Engineer: The surface this nanobody covers is an acidic helical stretch and a nearby loop on a DUF2750 domain-containing protein from Bacillales.

The target: MLQIRGEIQMNLEIDSQRRYQQFLSRTIQTNEVWGLVNKDGWCVCPSNDFLDTDVMLFWSDRAYANQCAIEEWSNYTPQEIPLTEFIDQWLTGMNEDGLMVGLNWNVQLIGLELEPLKVKADFELKL

The starting nanobody: DVQLVESGGGLVQPGGSLRLSCAASESSFSSYSMAWYRQGPGEQRELVAVIYSSGSTNYADSVKGRFTISRDNAKNMVYLLMSNLRPEDTAVYYCNRMWGGPWGQGTQVTVSS

In silico complex, binder last:
Amino acid sequence: MLQIRGEIQMNLEIDSQRRYQQFLSRTIQTNEVWGLVNKDGWCVCPSNDFLDTDVMLFWSDRAYANQCAIEEWSNYTPQEIPLTEFIDQWLTGMNEDGLMVGLNWNVQLIGLELEPLKVKADFELKL
Amino acid sequence: DVQLVESGGGLVQPGGSLRLSCAASESSFSSYSMAWYRQGPGEQRELVAVIYSSGSTNYADSVKGRFTISRDNAKNMVYLLMSNLRPEDTAVYYCNRMWGGPWGQGTQVTVSS
Repeated sequence: MLQIRGEIQMNLEIDSQRRYQQFLSRTIQTNEVWGLVNKDGWCVCPSNDFLDTDVMLFWSDRAYANQCAIEEWSNYTPQEIPLTEFIDQWLTGMNEDGLMVGLNWNVQLIGLELEPLKVKADFELKL
Repeated sequence: DVQLVESGGGLVQPGGSLRLSCAASESSFSSYSMAWYRQGPGEQRELVAVIYSSGSTNYADSVKGRFTISRDNAKNMVYLLMSNLRPEDTAVYYCNRMWGGPWGQGTQVTVSS
């Protein structure tokens, strides 16, 4: 039982790392970043790791974003952000405003919570 | 919630200048990063300029050197000074917090050749 639970947790961490790396590689290839937006703004959820902190969510593909537009987010629609704008303005702004970023989270909203400047640095290493 | 009122748009010839204003009603205005967006005919809304809560600024490549964003936290105002205007700058311009909130009516800028 405990060893099986440990293996499930490790698989979730590996999958979250894989989805982050996929986000980096696919957005560099397409020059596209996708978020979910409604009349009130861009989708955001509370951090699991930090009190009083919000996580902004983005995906590498429209279809990935659209899969998460369910239940409480069913009135959101995918919207594209050019990658250069995301790196130069959005990641900088999220850092200035004390937000974390979640990239390619699955439909159960499981994924890494990342510091915006860490993500910016990772892009700069790959570009 | 937050009320944002854009003004200052109009009809201008290429090469001209306009200053857009954005009045905010929110008491914690100074703690937010504020942005100007624009939406041309048949286009998606795009980020034009941002002034971060720190006071630093950033611009879309298409407007760098021509547009200047500024803020007056004492008056809860954000401004966009547009110089050397081009026909492709024709759009409805919107002010908002960078991360969203309800969109207002915007202010129309028309640059006619």

How do they meet?

Analyst: The structures and binding outcomes here are all computed, not measured. Numbering is sequential along each chain, not by an antibody scheme. Binder Tyr52 and Trp99 lie against the target helix around Gly93, while binder Ser33 and Ser54 hydrogen-bond to its Asp97 and Glu96.

Engineer: The first round swaps binder tyrosine 52 to leucine and tryptophan 99 to tyrosine. Is that neutral for binding?

Analyst: No, it's predicted to be detrimental. Tyr52, in CDR2, covers target Thr92, Gly93 and Glu96 and bonds to the Gln89 backbone. Trp99, in CDR3, fills a largely hydrophobic patch around target Met56, Trp90 and Met94. With both smaller, no reliable pose emerges.

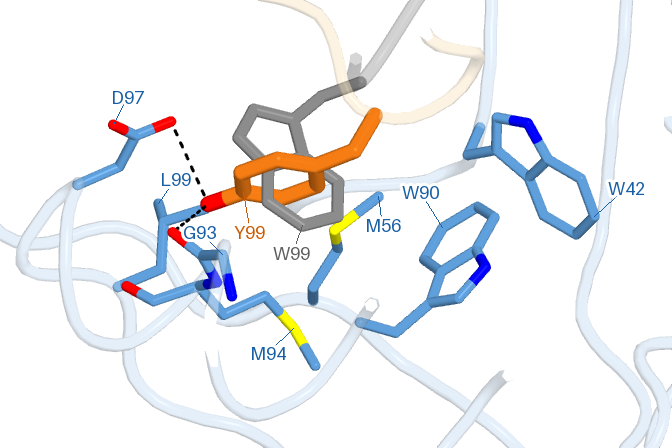
Tryptophan 99 to tyrosine beside target Trp90 and Met94, with the old side chain gray, the new one orange and target residues blue. Each close-up shows one of several predicted models, with close polar atoms joined by dashes; the text follows the consensus of the predictions, so the two can differ.

Engineer: Does valine 50 to phenylalanine, with tyrosine 52 to glutamate, improve affinity?

Analyst: No, predicted affinity drops, and the pose is uncertain. Val50 only grazes target Gln89, so a ring may crowd it, while glutamate could repel target Glu96.

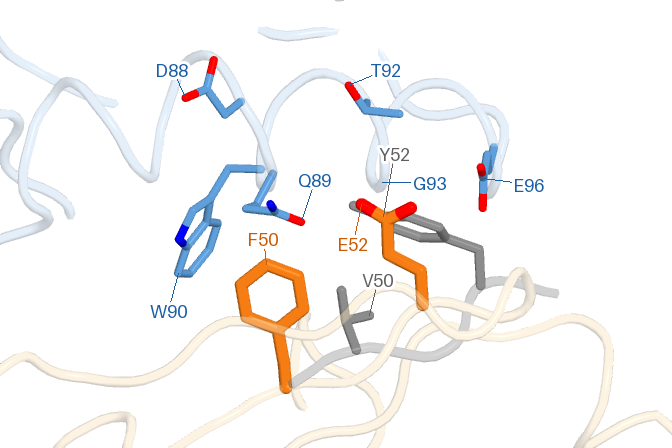
Valine 50 to phenylalanine and tyrosine 52 to glutamate, near target Gln89 and Glu96.

Engineer: Do tyrosine 52 to phenylalanine and methionine 98 to proline disrupt association?

Analyst: Yes, in the prediction, which finds no convincing placement. Met98 rests on target Gln89 and Trp90. Proline may shorten that reach and constrain CDR3, but position 52 also loses its hydroxyl.

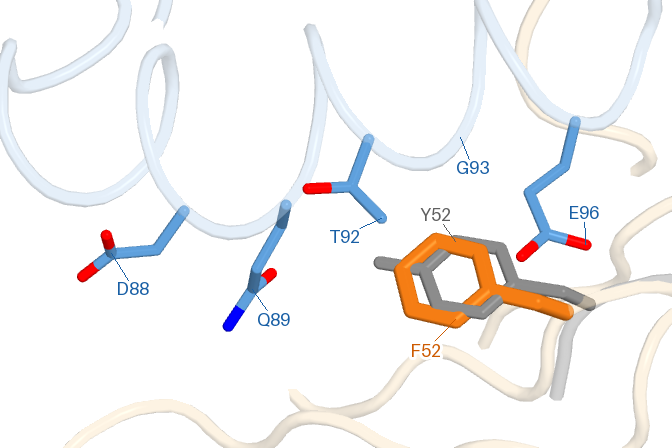
Tyrosine 52 to phenylalanine, near target Gln89 and Gly93.

Engineer: With asparagine 58 to leucine and tryptophan 99 to isoleucine, is it a poorer binder?

Analyst: Yes, it's modelled as poorer, without a dependable pose. Leucine cannot replace Asn58's hydrogen bond to the target Asp88 backbone, and isoleucine lacks tryptophan's broad face. Either could matter.

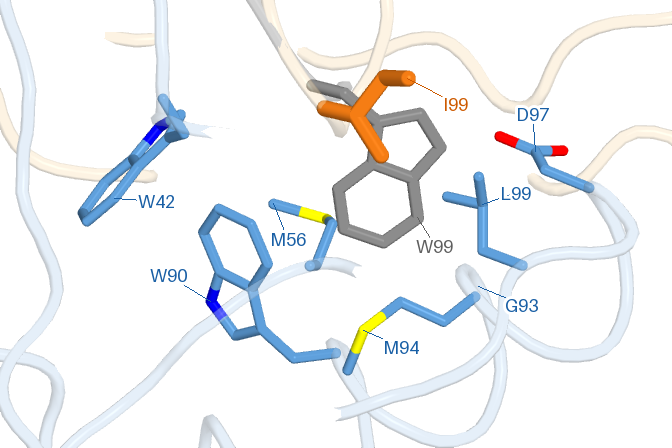
Tryptophan 99 to isoleucine, near target Met56 and Trp90.

Engineer: Is tryptophan 99 to phenylalanine, alone, neutral?

Analyst: No, it's predicted to be beneficial and becomes the current lead. Phenylalanine loses the hydrogen bond to target Asp97 but still packs against Met56, Trp90, Gly93, Met94, Asp97 and Leu99. The backbones of binder Ser33 and Ser54 gain bonds to target Asp97 and Glu96, suggesting that the smaller ring lets neighboring loops settle closer.

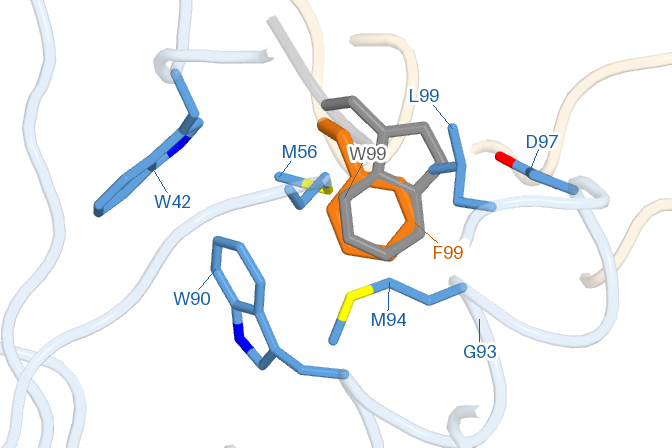
Tryptophan 99 to phenylalanine, among target Met56, Trp90 and Met94.

Engineer: Does tyrosine 52 to phenylalanine, plus phenylalanine 99 to tyrosine, raise affinity?

Analyst: No, computed affinity falls. Phe52 keeps the same packing. Tyr99 bonds to target Asp97 but leaves Gly93 and Met94, and binder Asn58 loses its bond to target Asp88. The hydroxyl may pull the ring out of its seat.

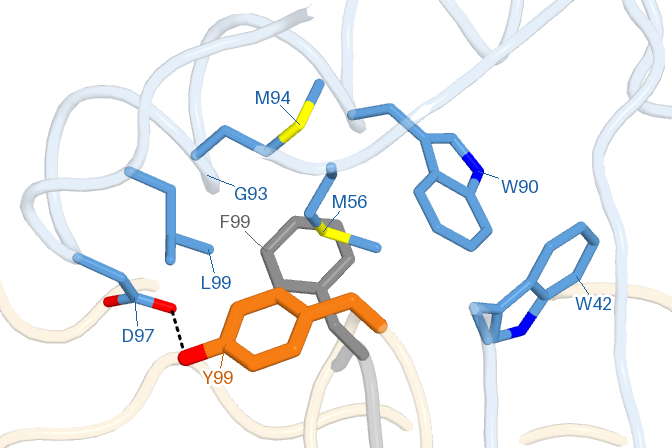
Phenylalanine 99 to tyrosine, near target Met94 and Asp97.

Engineer: On this lead, do tyrosine 52 to phenylalanine and methionine 98 to proline disrupt association?

Analyst: Yes, severely, by prediction, and no pose is trustworthy. Phe52 could still pack in the previous round, so I suspect proline, which removes Met98's contact with target Gln89 and Trp90, though it isn't isolated.

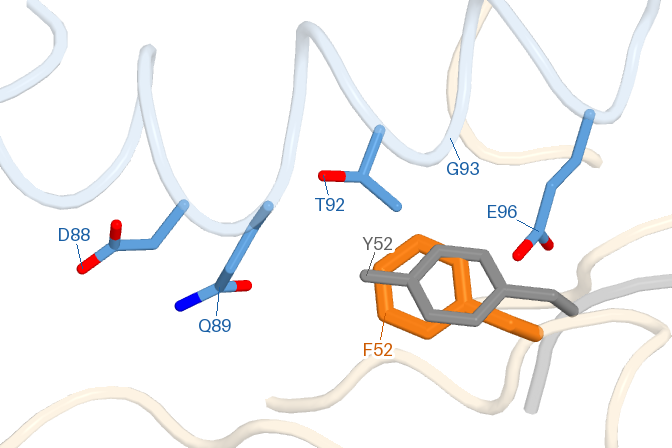
Tyrosine 52 to phenylalanine, beside target Thr92 and Glu96.

Engineer: Does serine 33 to glutamate make a poorer binder than the current lead?

Analyst: Yes, far poorer as modelled, with no settled pose. Ser33, in CDR1, bonds to target Asp97 through both side chain and backbone. Glutamate probably puts excess bulk and like charge against that aspartate.

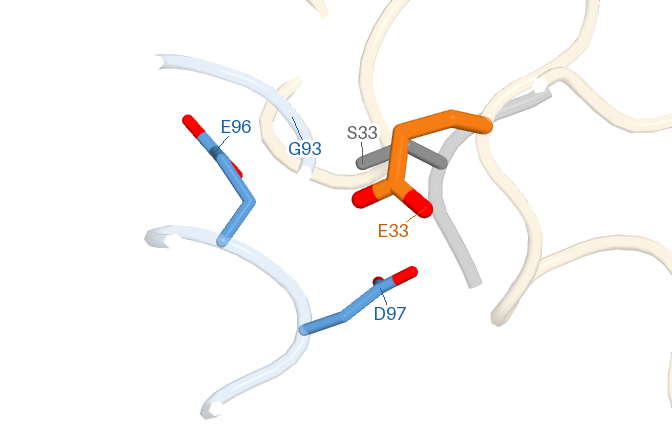
Serine 33 to glutamate, near target Glu96 and Asp97.

Engineer: Is serine 31 to threonine neutral?

Analyst: Yes, about neutral in the prediction, so the lead stays. Either residue only brushes target Asp97, leaving the extra methyl little to do.

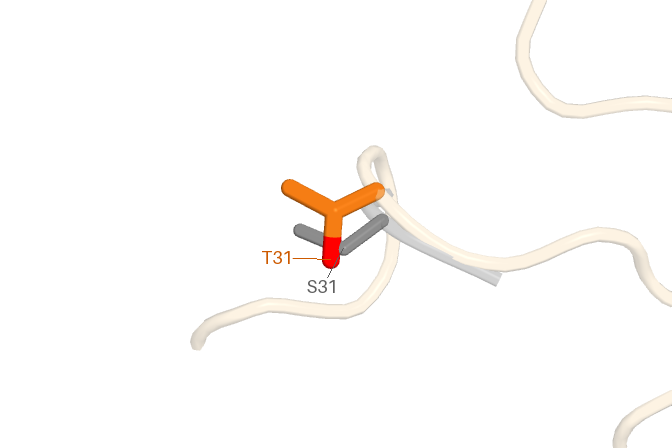
Serine 31 to threonine, with no target residue near enough to draw.

Engineer: Do tyrosine 32 to serine and serine 56 to glycine improve affinity?

Analyst: No, expected affinity is steady, and neither is kept. Position 32 still skims target Asp97, and position 56 loses only a faint touch on target Glu96. Both seem peripheral.

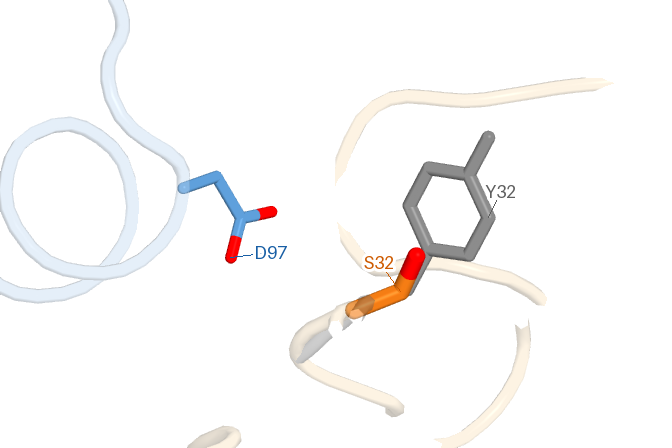
Tyrosine 32 to serine, near target Asp97.

Engineer: Do serine 33 to tyrosine and serine 53 to methionine disrupt association?

Analyst: Yes, predicted association suffers greatly, and the placement is unresolved. These serines hydrogen-bond to target Asp97 and Glu96 respectively. Larger, greasier side chains probably fit that polar edge badly.

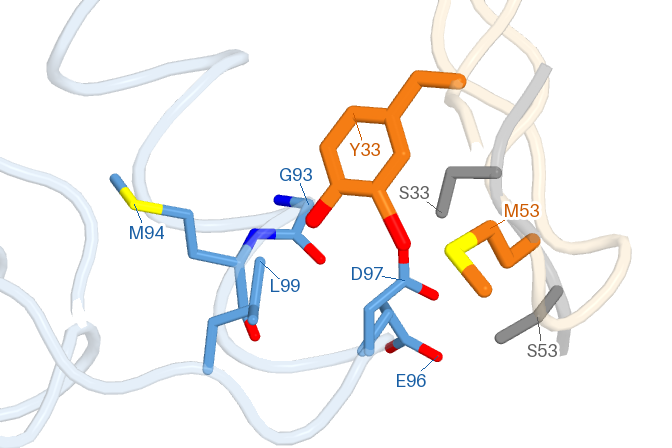
Serine 33 to tyrosine and serine 53 to methionine, near target Glu96 and Asp97.

Engineer: Is the variant with tyrosine 59 to phenylalanine and proline 102 to serine poorer?

Analyst: No, it's predicted to bind better and takes the lead. Position 59 still grazes target Gln89. Pro102 hardly touches the target loop, whereas Ser102 bonds to its Lys39 backbone through both backbone and side chain. Binder Arg97 and Phe99 gain bonds to the target Asp40 and Trp42 backbones, though the Ser33 and Ser54 backbone bonds and Phe99's packing on target Asp97 go. Serine supplies donors that proline lacks, a likely explanation, although the swaps come together.

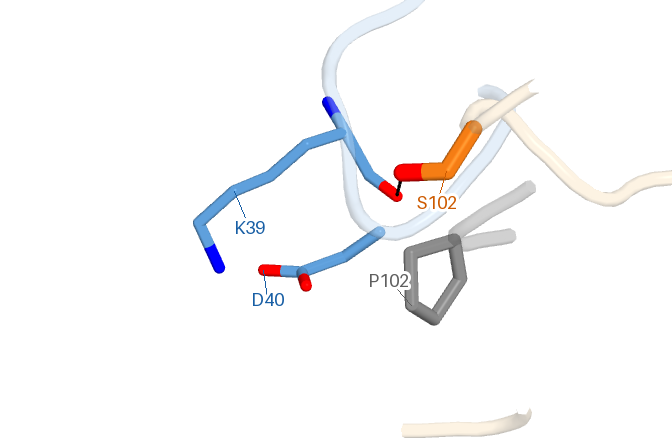
Proline 102 to serine, beside target Lys39 and Asp40.

Engineer: Are tyrosine 52 to aspartate and phenylalanine 99 to leucine neutral?

Analyst: No, they're computed to be very detrimental, leaving no credible pose. Both rings flanking target Gly93 disappear, and aspartate brings negative charge near target Glu96.

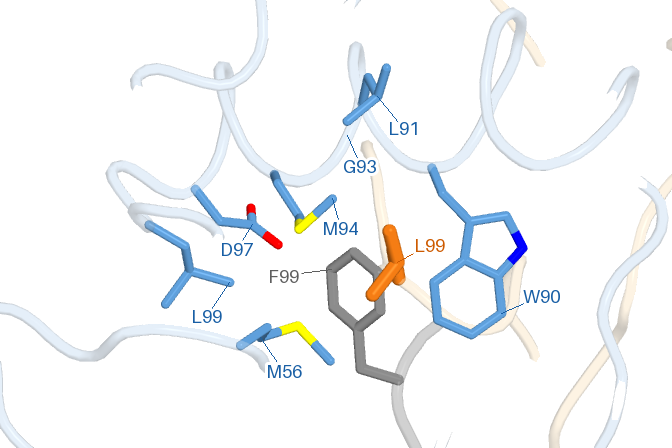
Phenylalanine 99 to leucine, near target Trp90 and Met94.

Engineer: Does arginine 97 to leucine, with glycine 100 to methionine, improve affinity?

Analyst: No, modelled affinity drops. Met100 reaches target Val44, and the contacts lost with the Ser102 lead return. But Leu97 cannot make arginine's bond to the target Asp40 backbone, and binder Ser102 loses its backbone bond to target Lys39. The loop's hydrogen bonds appear worth more.

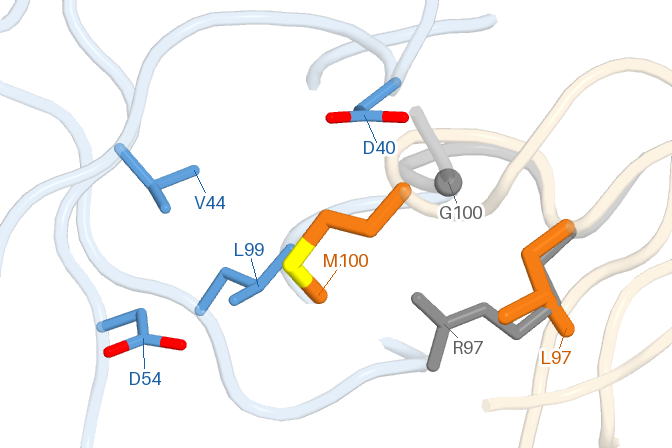
Arginine 97 to leucine and glycine 100 to methionine, near target Asp40 and Val44, with the old binder laid onto the new pose.

Engineer: Do serine 53 to asparagine and methionine 98 to leucine disrupt association?

Analyst: No, they're predicted to promote it, giving a new lead. Ser53 by now barely reaches the target, while the longer Asn53 hydrogen-bonds to its Asp97. Leu98 touches target Gln89 and Trp90 more lightly than methionine. The added bond plausibly helps, but neither swap is isolated.

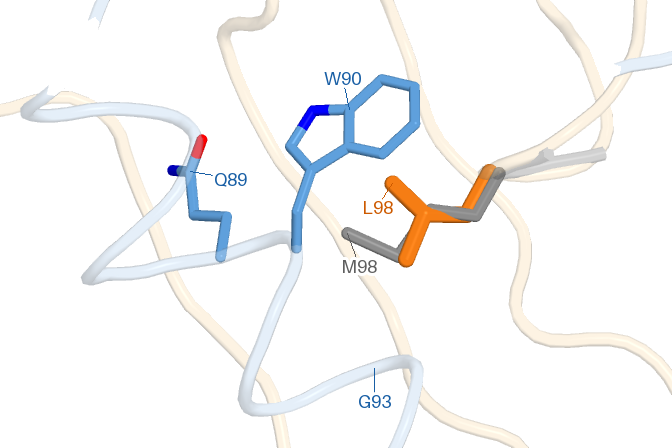
Methionine 98 to leucine, near target Gln89, Trp90 and Gly93.

Engineer: Do leucine 98 to phenylalanine and glycine 101 to arginine give a poorer binder?

Analyst: Yes, a much poorer one, as computed. Phe98 packs against target Gln89, Trp90 and Gly93, and Arg101 against Gly41. Yet binder Val50 loses its packing on target Gln89, and binder Arg97 and Ser102 each lose a bond to the target loop. The bulk may displace them.

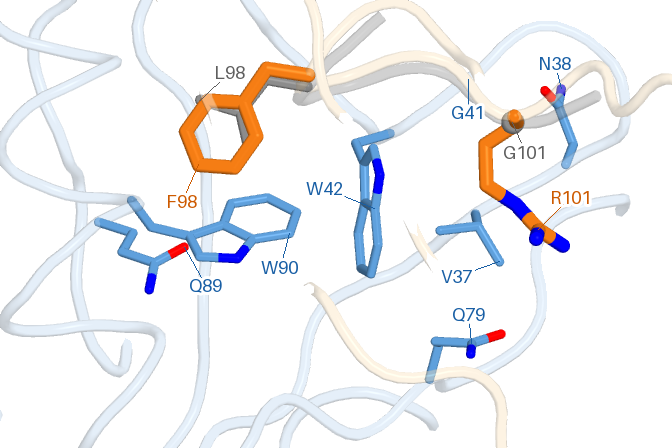
Leucine 98 to phenylalanine and glycine 101 to arginine, near target Trp90 and Gly41.

Engineer: Is glycine 101 to tyrosine neutral by itself?

Analyst: No, the predicted effect is detrimental. Glycine lies lightly along the target from Val37 to Gly41. Tyrosine packs on target Val37, Trp42 and Gln79 and bonds to Gln79, but binder Arg97 and Ser102 lose the same loop bonds, apparently the greater cost.

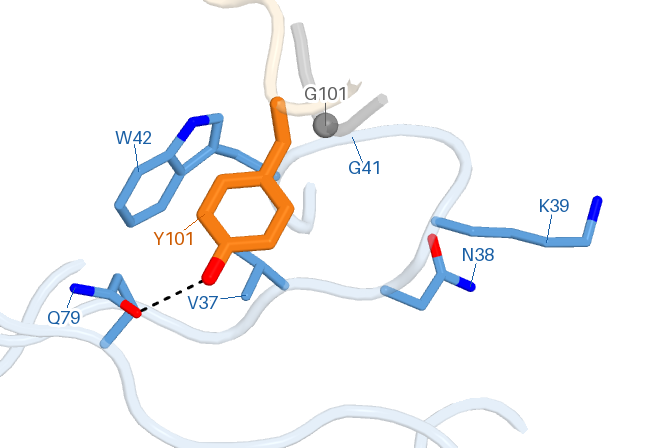
Glycine 101 to tyrosine, near target Val37, Trp42 and Gln79.

Engineer: Do serine 33 to asparagine and glycine 101 to alanine improve affinity?

Analyst: No, predicted affinity falls. Asn33 keeps a bond to target Asp97 and adds one to the Gly93 backbone, binder Asn58 bonds to target Gln89, and Ala101 meets target Gly41. However, binder Arg97 releases target Asp40, and binder Phe99 leaves target Leu99. Even a methyl at 101 may be too much, though Asn33 could contribute.

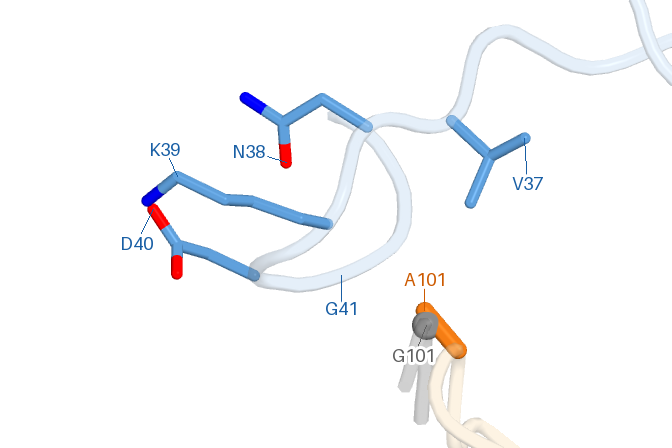
Glycine 101 to alanine, beside target Asp40 and Gly41.

Engineer: Which design comes out best overall?

Analyst: The one carrying Asn53, Phe59, Leu98, Phe99 and Ser102. It's predicted to bind far better than the start, with moderate confidence in the interface.

Its sequence: DVQLVESGGGLVQPGGSLRLSCAASESSFSSYSMAWYRQGPGEQRELVAVIYNSGSTNFADSVKGRFTISRDNAKNMVYLLMSNLRPEDTAVYYCNRLFGGSWGQGTQVTVSS

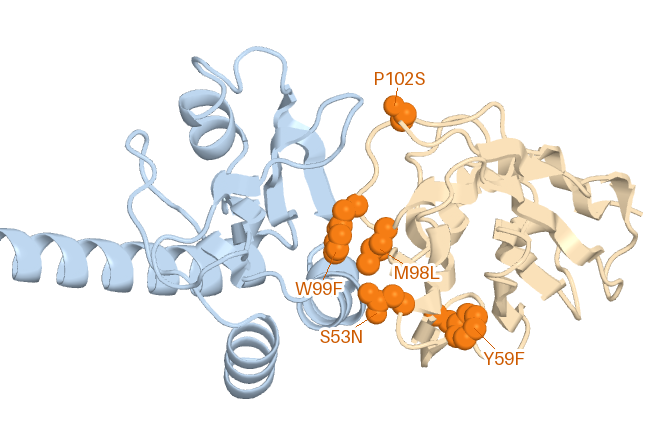
The whole final complex, with the target pale blue, the binder pale orange and side chains differing from the start as orange spheres.

Engineer: What does this target want from a binder?

Analyst: The predictions favor two rings against the helix: Tyr52 over target Thr92, Gly93 and Glu96, and Phe99 in the hydrophobic patch. Around them, they favor compact, uncharged hydrogen-bond partners: Ser33 and Asn53 for target Asp97, Ser54 for Glu96 and Asn58 for the Asp88 backbone. Binder Leu47 and Val50 add nonpolar packing on target Gln89. At the target loop, binder Arg97 and Ser102 hold the Asp40 and Lys39 backbones, with glycine preferred at 101.

They disfavor acidic or bulky residues at 33 and any tested side chain at 101. Designs with proline at 98, or without a ring at 52 or 99, also fare worse, though always in paired swaps. Extra packing seems not to pay when it costs the hydrogen bonds to the target loop.